Nanobody mutations against a DUF7662 domain

The site on this bacterial DUF7662 domain-containing protein posed a mixed chemical problem. Two helices presented nonpolar and aromatic side chains among charged ones, and a neighboring loop carried lysines. A binder had to cover the greasy surface while accommodating the polar groups around it.

Target sequence: MPGKYEPLELYLRAVSDKKNEITLSFTDVERIIGAKLPASAMAHQAWWGNQRDTRNRPQAHAWLSAGFRVDMVNQNGANASVRFIRRTKDSLQNP

Starting nanobody: EVQLVESGGGVVQPGGSLRLSCVASRITVIRRVFAWYRQTPGNQRDWLATIGPADITLYADSVKGRFTVSRDNAKNTVYLQMNSLRPEDTALYYCRDFKDNYWGQGTLVTVSS

Every structure and every conclusion about binding here came from computation rather than measurement. Numbering runs sequentially along each chain, not by an antibody scheme. Each design was made from, and compared with, the best binder so far, called the template.

Design 1. A35F replaced a CDR1 alanine that had no steady contact with the target. With this mutation, the complex was predicted to be much less stable. No reliable binding arrangement emerged, perhaps because there was too little room for a phenyl ring. The starting nanobody remained the template.

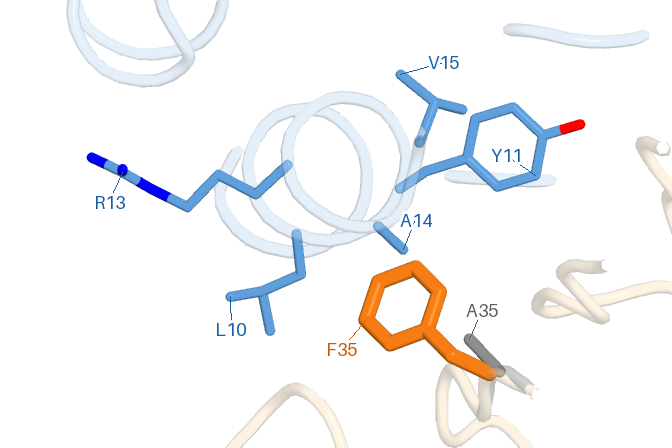
A35F laid onto the earlier pose near target Leu10, Tyr11 and Ala14, with the old side chain gray, the new one orange and target residues blue. In every panel, a dashed line is a polar contact in that particular model; some don't hold up in repeat predictions, and the text doesn't count them.

Design 2. A54G and L58D in CDR2 came with F98L in CDR3. Ala54 had rested on target Arg31, Leu58 on target Val15, Lys19 and Ile22, and Phe98 on target Arg13 and Ala14. Judged against the template, the predicted hold was far firmer.

The Gly54 backbone hydrogen-bonded to target Arg31, Asp58 formed a salt bridge with target Lys19, and Leu98 added target Leu10 to that position's contacts. Binder Tyr37 gained a hydrogen bond to the target Ala14 backbone, while binder Trp47 and Thr50 lost theirs and binder Asp61 lost its bridge to Lys19. Better charge pairing and nonpolar fit were both plausible causes, but no mutation could be credited alone. All three entered the template.

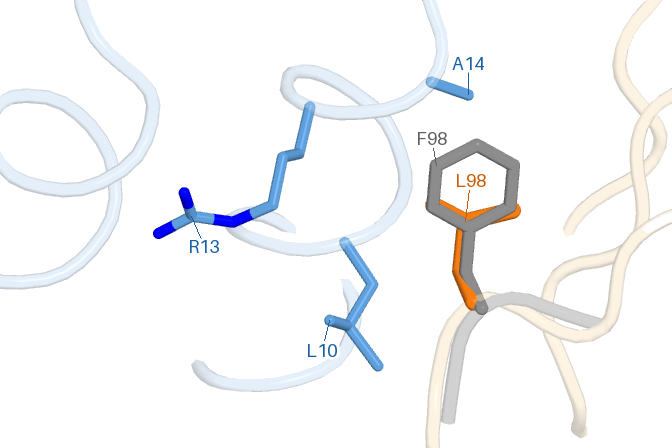
F98L beside target Leu10, Arg13 and Ala14.

Design 3. R31A and A35S in CDR1 were combined with L98F. Binder Arg31 had grazed target residues 31 to 34, Ala35 had grazed target Ala14, and Leu98 had lain against target Leu10, Arg13 and Ala14. Together they pushed predicted binding downward.

Ala31 made no lasting contact, Ser35 still brushed Ala14, and Phe98 lacked the Leu10 contact. Binder Tyr37 and Thr57 lost hydrogen bonds to target Ala14 and Tyr11, respectively, and binder Trp47 came off Ala14. The ring at 98 may have fitted less well, though the causes were not separable. The template stayed.

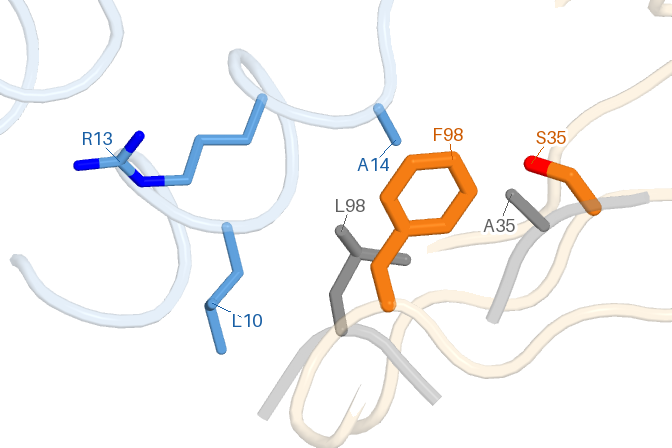
L98F and A35S near target Leu10, Arg13 and Ala14.

Design 4. I56Y changed a CDR2 residue nestled against target Tyr11, Asp28, Arg31 and Ile32. Predicted binding deteriorated sharply. The variant had no dependable placement, suggesting that this recess could not readily take a phenol ring. The mutation was dropped.

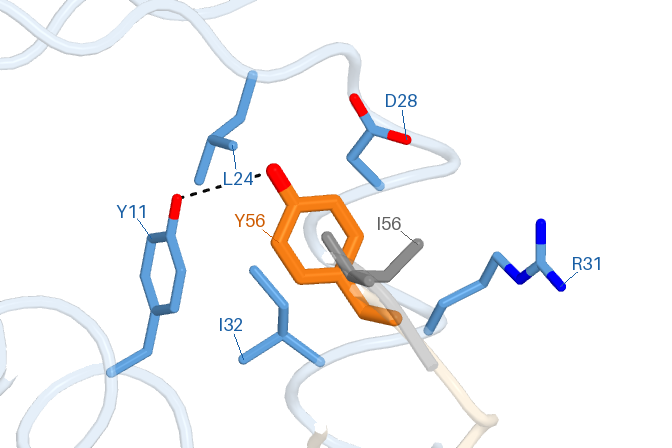
I56Y among target Tyr11, Leu24, Asp28, Arg31 and Ile32.

Design 5. I56V shortened the same isoleucine, still against those four target residues, by one carbon. The binder was then predicted to hold on more tightly than the template. Val56 kept all four contacts, and binder Arg31 gained a hydrogen bond to the target Ile32 backbone. Valine probably fitted the recess more comfortably while preserving the branch at the beta carbon. This became the template.

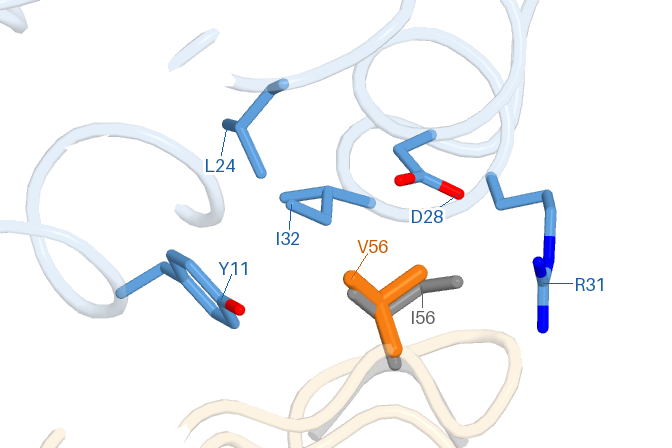
I56V among target Tyr11, Leu24, Asp28, Arg31 and Ile32.

Design 6. G52F, D58Y and Y59F all lay in CDR2. Gly52 had skimmed target Tyr11, Asp58 had paired with target Lys19, and Tyr59 had just reached that lysine. The modelled complex was far less stable, with no trustworthy pose. Crowding at 52 or loss of the acid at 58 could have been responsible. None was kept.

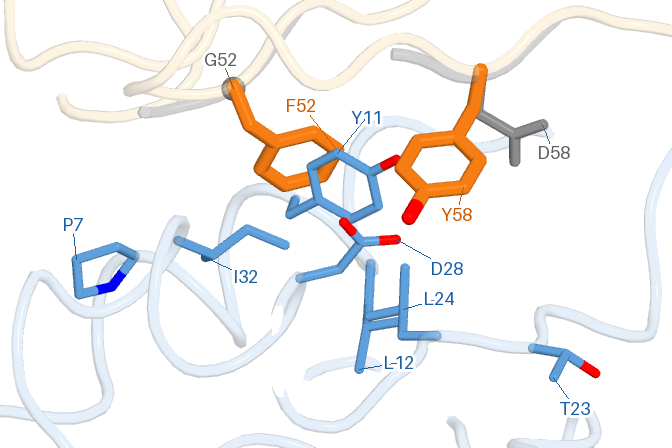
D58Y and G52F laid onto the earlier pose near target Tyr11, Asp28 and Ile32.

Design 7. V33W enlarged a CDR1 residue that sat on target Leu10 and Tyr11. Against the template, the predicted grip was much looser. No convincing complex formed, presumably because the indole was too bulky for a spot so close to the helix. Val33 was retained.

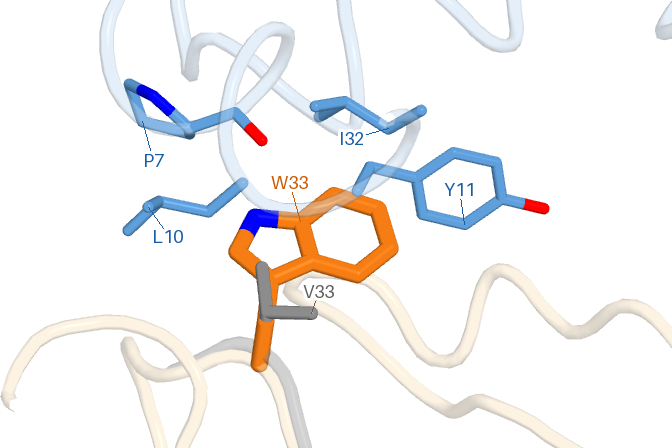
V33W laid onto the earlier pose near target Pro7, Leu10, Tyr11 and Ile32.

Design 8. R31A, now alone, removed the binder side chain that hydrogen-bonded to the backbone of target Arg31 and Ile32. It left predicted binding essentially where it was. Ala31 had no regular partner, so those bonds seemed to add little, perhaps because water could replace them. This also pointed toward A35S or L98F as the trouble in design 3, although the template then was different. Binder Arg31 stayed.

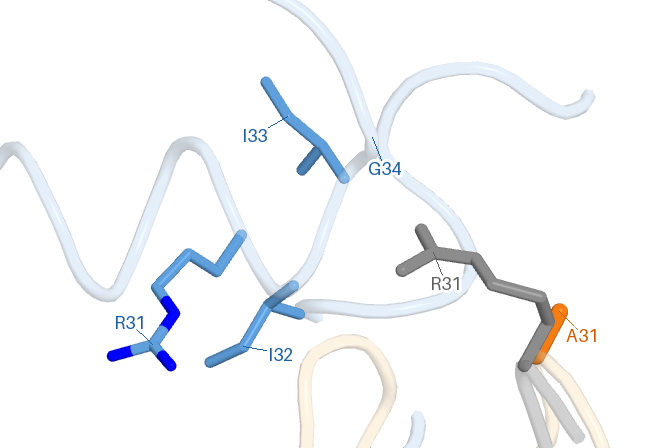
R31A near target Arg31, Ile32, Ile33 and Gly34.

Design 9. Y59L replaced a CDR2 tyrosine that made only glancing contact with target Lys19. Predicted binding remained comparable. Leu59 brushed the same lysine, consistent with a peripheral position that needed no aromatic ring. The template was unchanged.

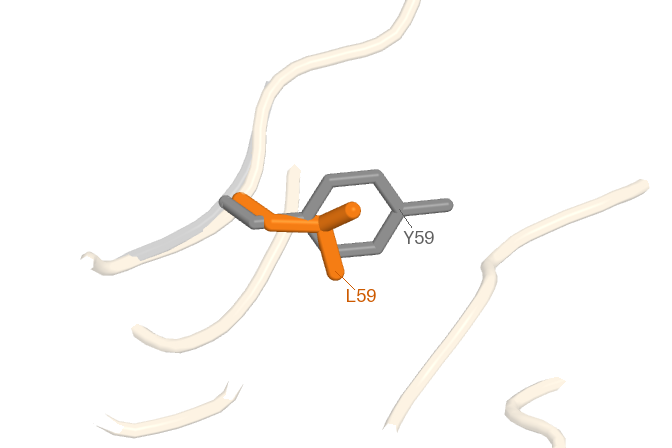
Y59L, with no target residue close enough to be drawn.

Design 10. V56I, D58L and L98F restored three starting residues. Val56 had occupied the recess by target Tyr11, Asp58 had bridged to target Lys19, and Leu98 had touched target Leu10 and Ala14. This binder was expected to hold on far more loosely than the template.

All three resumed their starting contacts. Binder Thr50 regained its bond to the target Ala14 backbone and binder Asp61 its bridge to Lys19, but binder Tyr37 lost its bond to Ala14 and binder Trp47 left target Val15. Gly54 was still present, so it was apparently insufficient alone to sustain the predicted gains. The reversions were discarded.

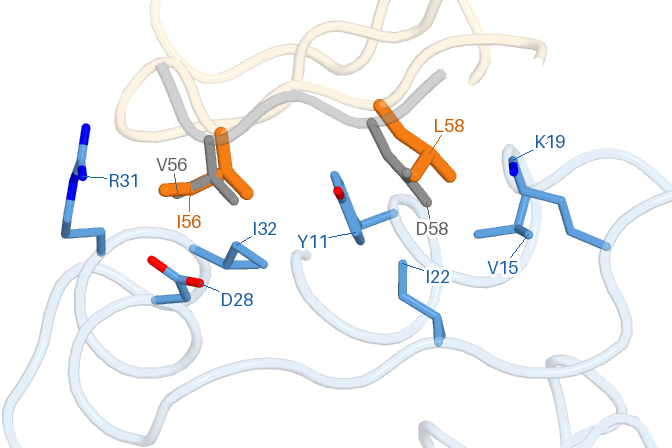
V56I and D58L near target Tyr11, Val15, Lys19, Ile22 and Ile32.

Design 11. G52F, D55M and T57I altered CDR2. Gly52 had lightly touched target Tyr11, Asp55 had lightly touched target Arg31, and the Thr57 backbone had hydrogen-bonded to Tyr11. The complex was predicted to be much less stable and had no reliable geometry. Sharing G52F with design 6 made bulk at 52 a suspect, without isolating it. The template stood.

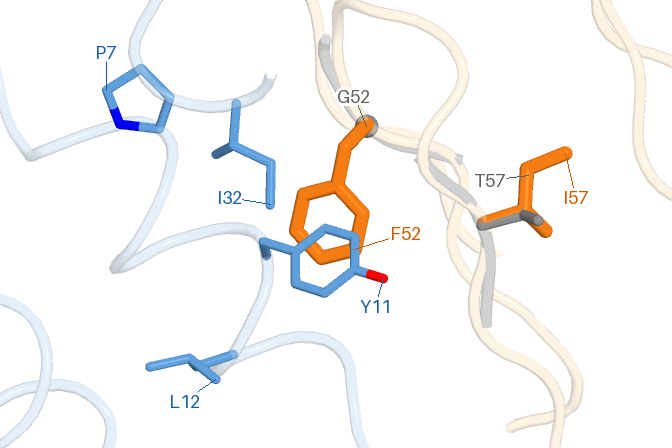
G52F and T57I laid onto the earlier pose near target Pro7, Tyr11, Leu12 and Ile32.

Design 12. R31K kept the positive charge of the binder residue bonded to the backbone of target Arg31 and Ile32. The computed hold was neither firmer nor looser than the template's. Lys31, like alanine, found no steady partner, again suggesting that these hydrogen bonds were dispensable. It was not adopted.

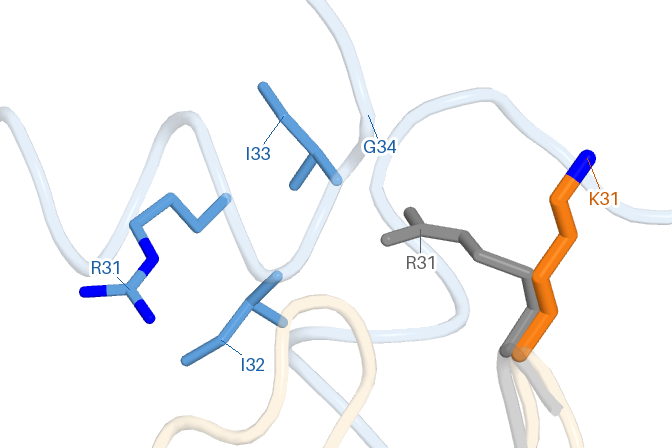
R31K near target Arg31, Ile32, Ile33 and Gly34.

Design 13. V56F put a phenyl ring where valine had met target Tyr11, Asp28, Arg31 and Ile32. It drove predicted binding steeply downward.

Phe56 kept those neighbors and reached target Leu24, and binder Asp58 gained a hydrogen bond to Tyr11. However, binder Val33 came off Tyr11, and binder Arg31 and Tyr37 lost their bonds to the target Ile32 and Ala14 backbones, respectively. The ring seemed to gain local contact by unseating the rest of the interface. Val56 stayed.

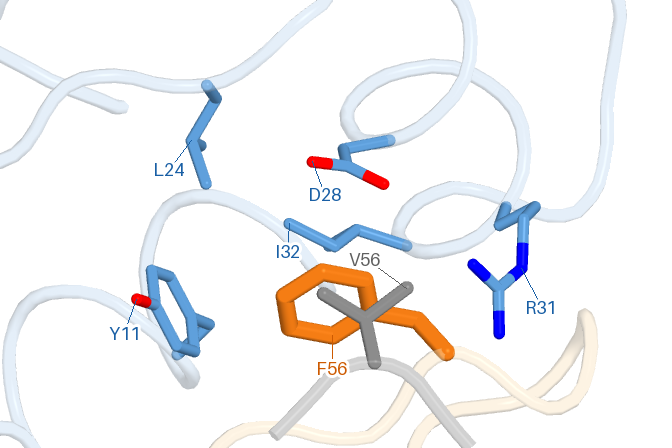
V56F among target Tyr11, Leu24, Asp28, Arg31 and Ile32.

Design 14. P53T replaced the CDR2 proline resting on target Ile32. Modelled binding deteriorated greatly. The binder adopted a different pose, with Thr53 making a backbone-to-backbone hydrogen bond to target Ala14. Proline had probably supplied both a nonpolar contact and a constraint on loop shape, and it was retained.

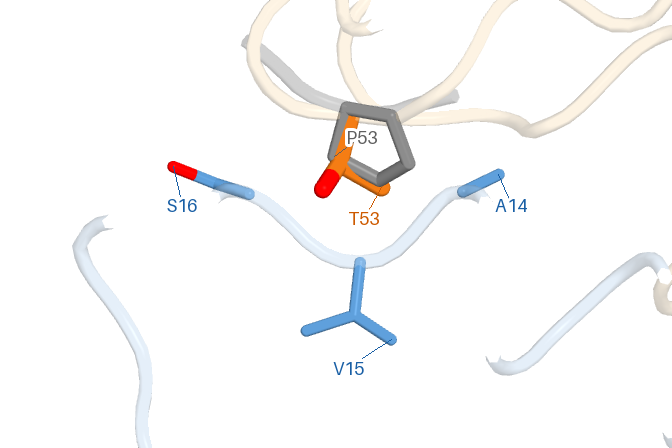
P53T near target Ala14, Val15 and Ser16, with the old binder laid onto the new pose.

Design 15. P53G, G54I and V56Y changed CDR2 residues that had, respectively, touched target Ile32, bonded through the backbone to target Arg31, and filled the recess by target Tyr11. The binder was predicted to hold on much more loosely, and its placement was uncertain. Tyrosine at 56 and loss of Pro53 had each been unfavorable before, so several causes were likely. None was carried forward.

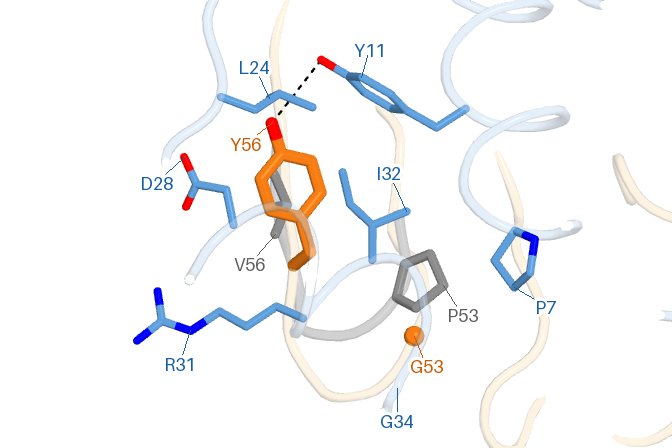
V56Y and P53G near target Tyr11, Asp28, Arg31 and Ile32.

Design 16. R31P, P53V and T57G came together. Binder Arg31 had bonded to the backbone of target Arg31 and Ile32, Pro53 had leaned on Ile32, and the Thr57 backbone had bonded to target Tyr11. The predicted complex was far less stable and lacked a credible pose. Each mutation altered backbone flexibility, which may have reshaped CDR1 or CDR2. The template was kept.

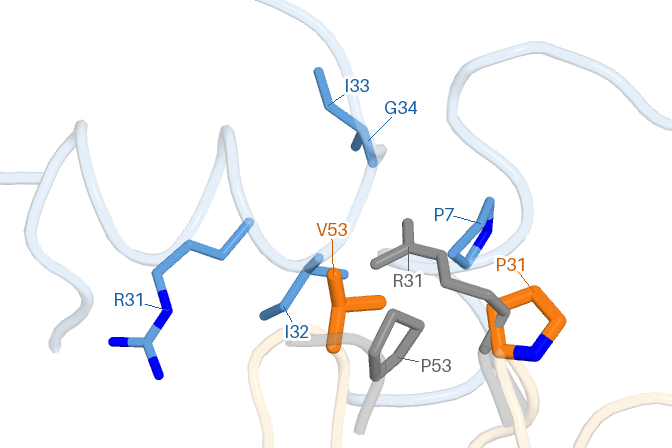
R31P and P53V laid onto the earlier pose near target Pro7, Arg31 and Ile32.

Design 17. A35I, G52D and G54F enlarged three small residues. Ala35 had brushed target Ala14, Gly52 had brushed target Tyr11, and the Gly54 backbone had bonded to target Arg31. The expected hold was far looser than the template's, with no dependable arrangement. Crowding was plausible at any of the three, and all were dropped.

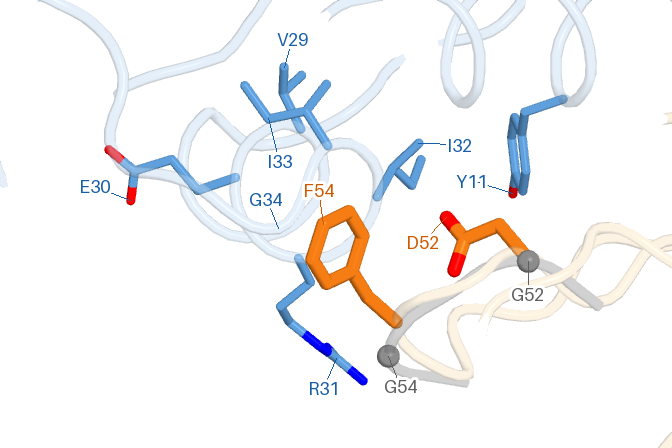
G54F and G52D laid onto the earlier pose near target Tyr11, Arg31 and Ile32.

Design 18. V56L added a carbon to the side chain facing target Tyr11, Asp28, Arg31 and Ile32. It pushed predicted binding far downward and left no reliable pose. Isoleucine, of equal size, had been accommodated, so shape seemed to matter too, since leucine branches one carbon farther out. Val56 remained.

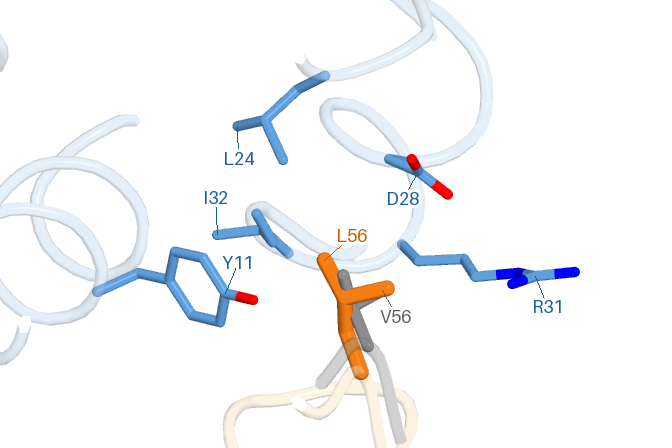
V56L among target Tyr11, Leu24, Asp28, Arg31 and Ile32.

Design 19. V33M and P53E were combined with R96H in CDR3. Val33 had sat on target Leu10 and Tyr11, Pro53 on target Ile32, and Arg96 had grazed target Arg13 and Ala14. Predicted binding deteriorated markedly.

In a different pose, Met33 met target Tyr11, Ala14 and Val15, while His96 had no steady contact. Glu53 lay against target Val15 and Ser16, hydrogen-bonded to the Ala14 and Ser16 backbones, and bridged to target Lys19. The shift recalled P53T and suggested that these new contacts could not replace the original fit. The template was unchanged.

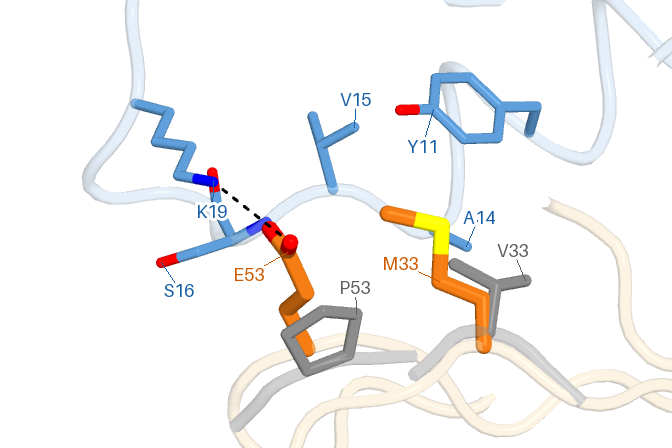
P53E and V33M near target Tyr11, Ala14, Ser16 and Lys19, with the old binder laid onto the new pose.

The best binder overall was design 5, carrying A54G, I56V, L58D and F98L. Its interface was modelled with confidence, and its predicted binding was far better than the starting nanobody's.

Final sequence: EVQLVESGGGVVQPGGSLRLSCVASRITVIRRVFAWYRQTPGNQRDWLATIGPGDVTDYADSVKGRFTVSRDNAKNTVYLQMNSLRPEDTALYYCRDLKDNYWGQGTLVTVSS

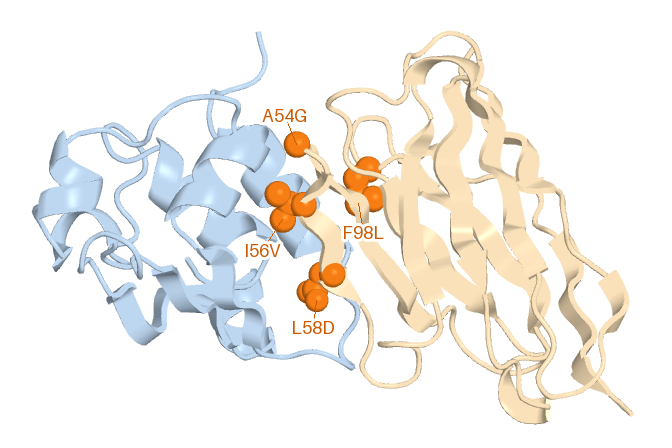
The final complex, with the target pale blue, the binder pale orange and side chains that differ from the start as orange spheres.

Against this target, the predictions favored compact nonpolar side chains on the helices. The clearest preference was for valine at binder position 56, against target Tyr11 and Ile32, with isoleucine second. Binder Val33 covered target Leu10 and Tyr11, and binder Pro53 rested on Ile32. Gly54, an acid at 58 facing target Lys19, and Leu98 against target Leu10 and Ala14 were favored as a set, though none was tested alone.

Around that core, binder Tyr37 hydrogen-bonded to the target Ala14 backbone, and the backbone of binder Thr57 to target Tyr11. Binder Trp47 covered target Val15, Ser16 and Lys19, while binder Asp46 and Lys99 paired with target Lys18 and Glu6, respectively. Binder positions 31 and 59 tolerated the substitutions tried singly.

The predictions disfavored large rings at binder positions 33, 35 and 56, leucine at 56, and replacement of Pro53. Enlarging Gly52 or Gly54 also looked risky, though only in combinations. Extra local contacts did not help when the rest of the interface was disturbed.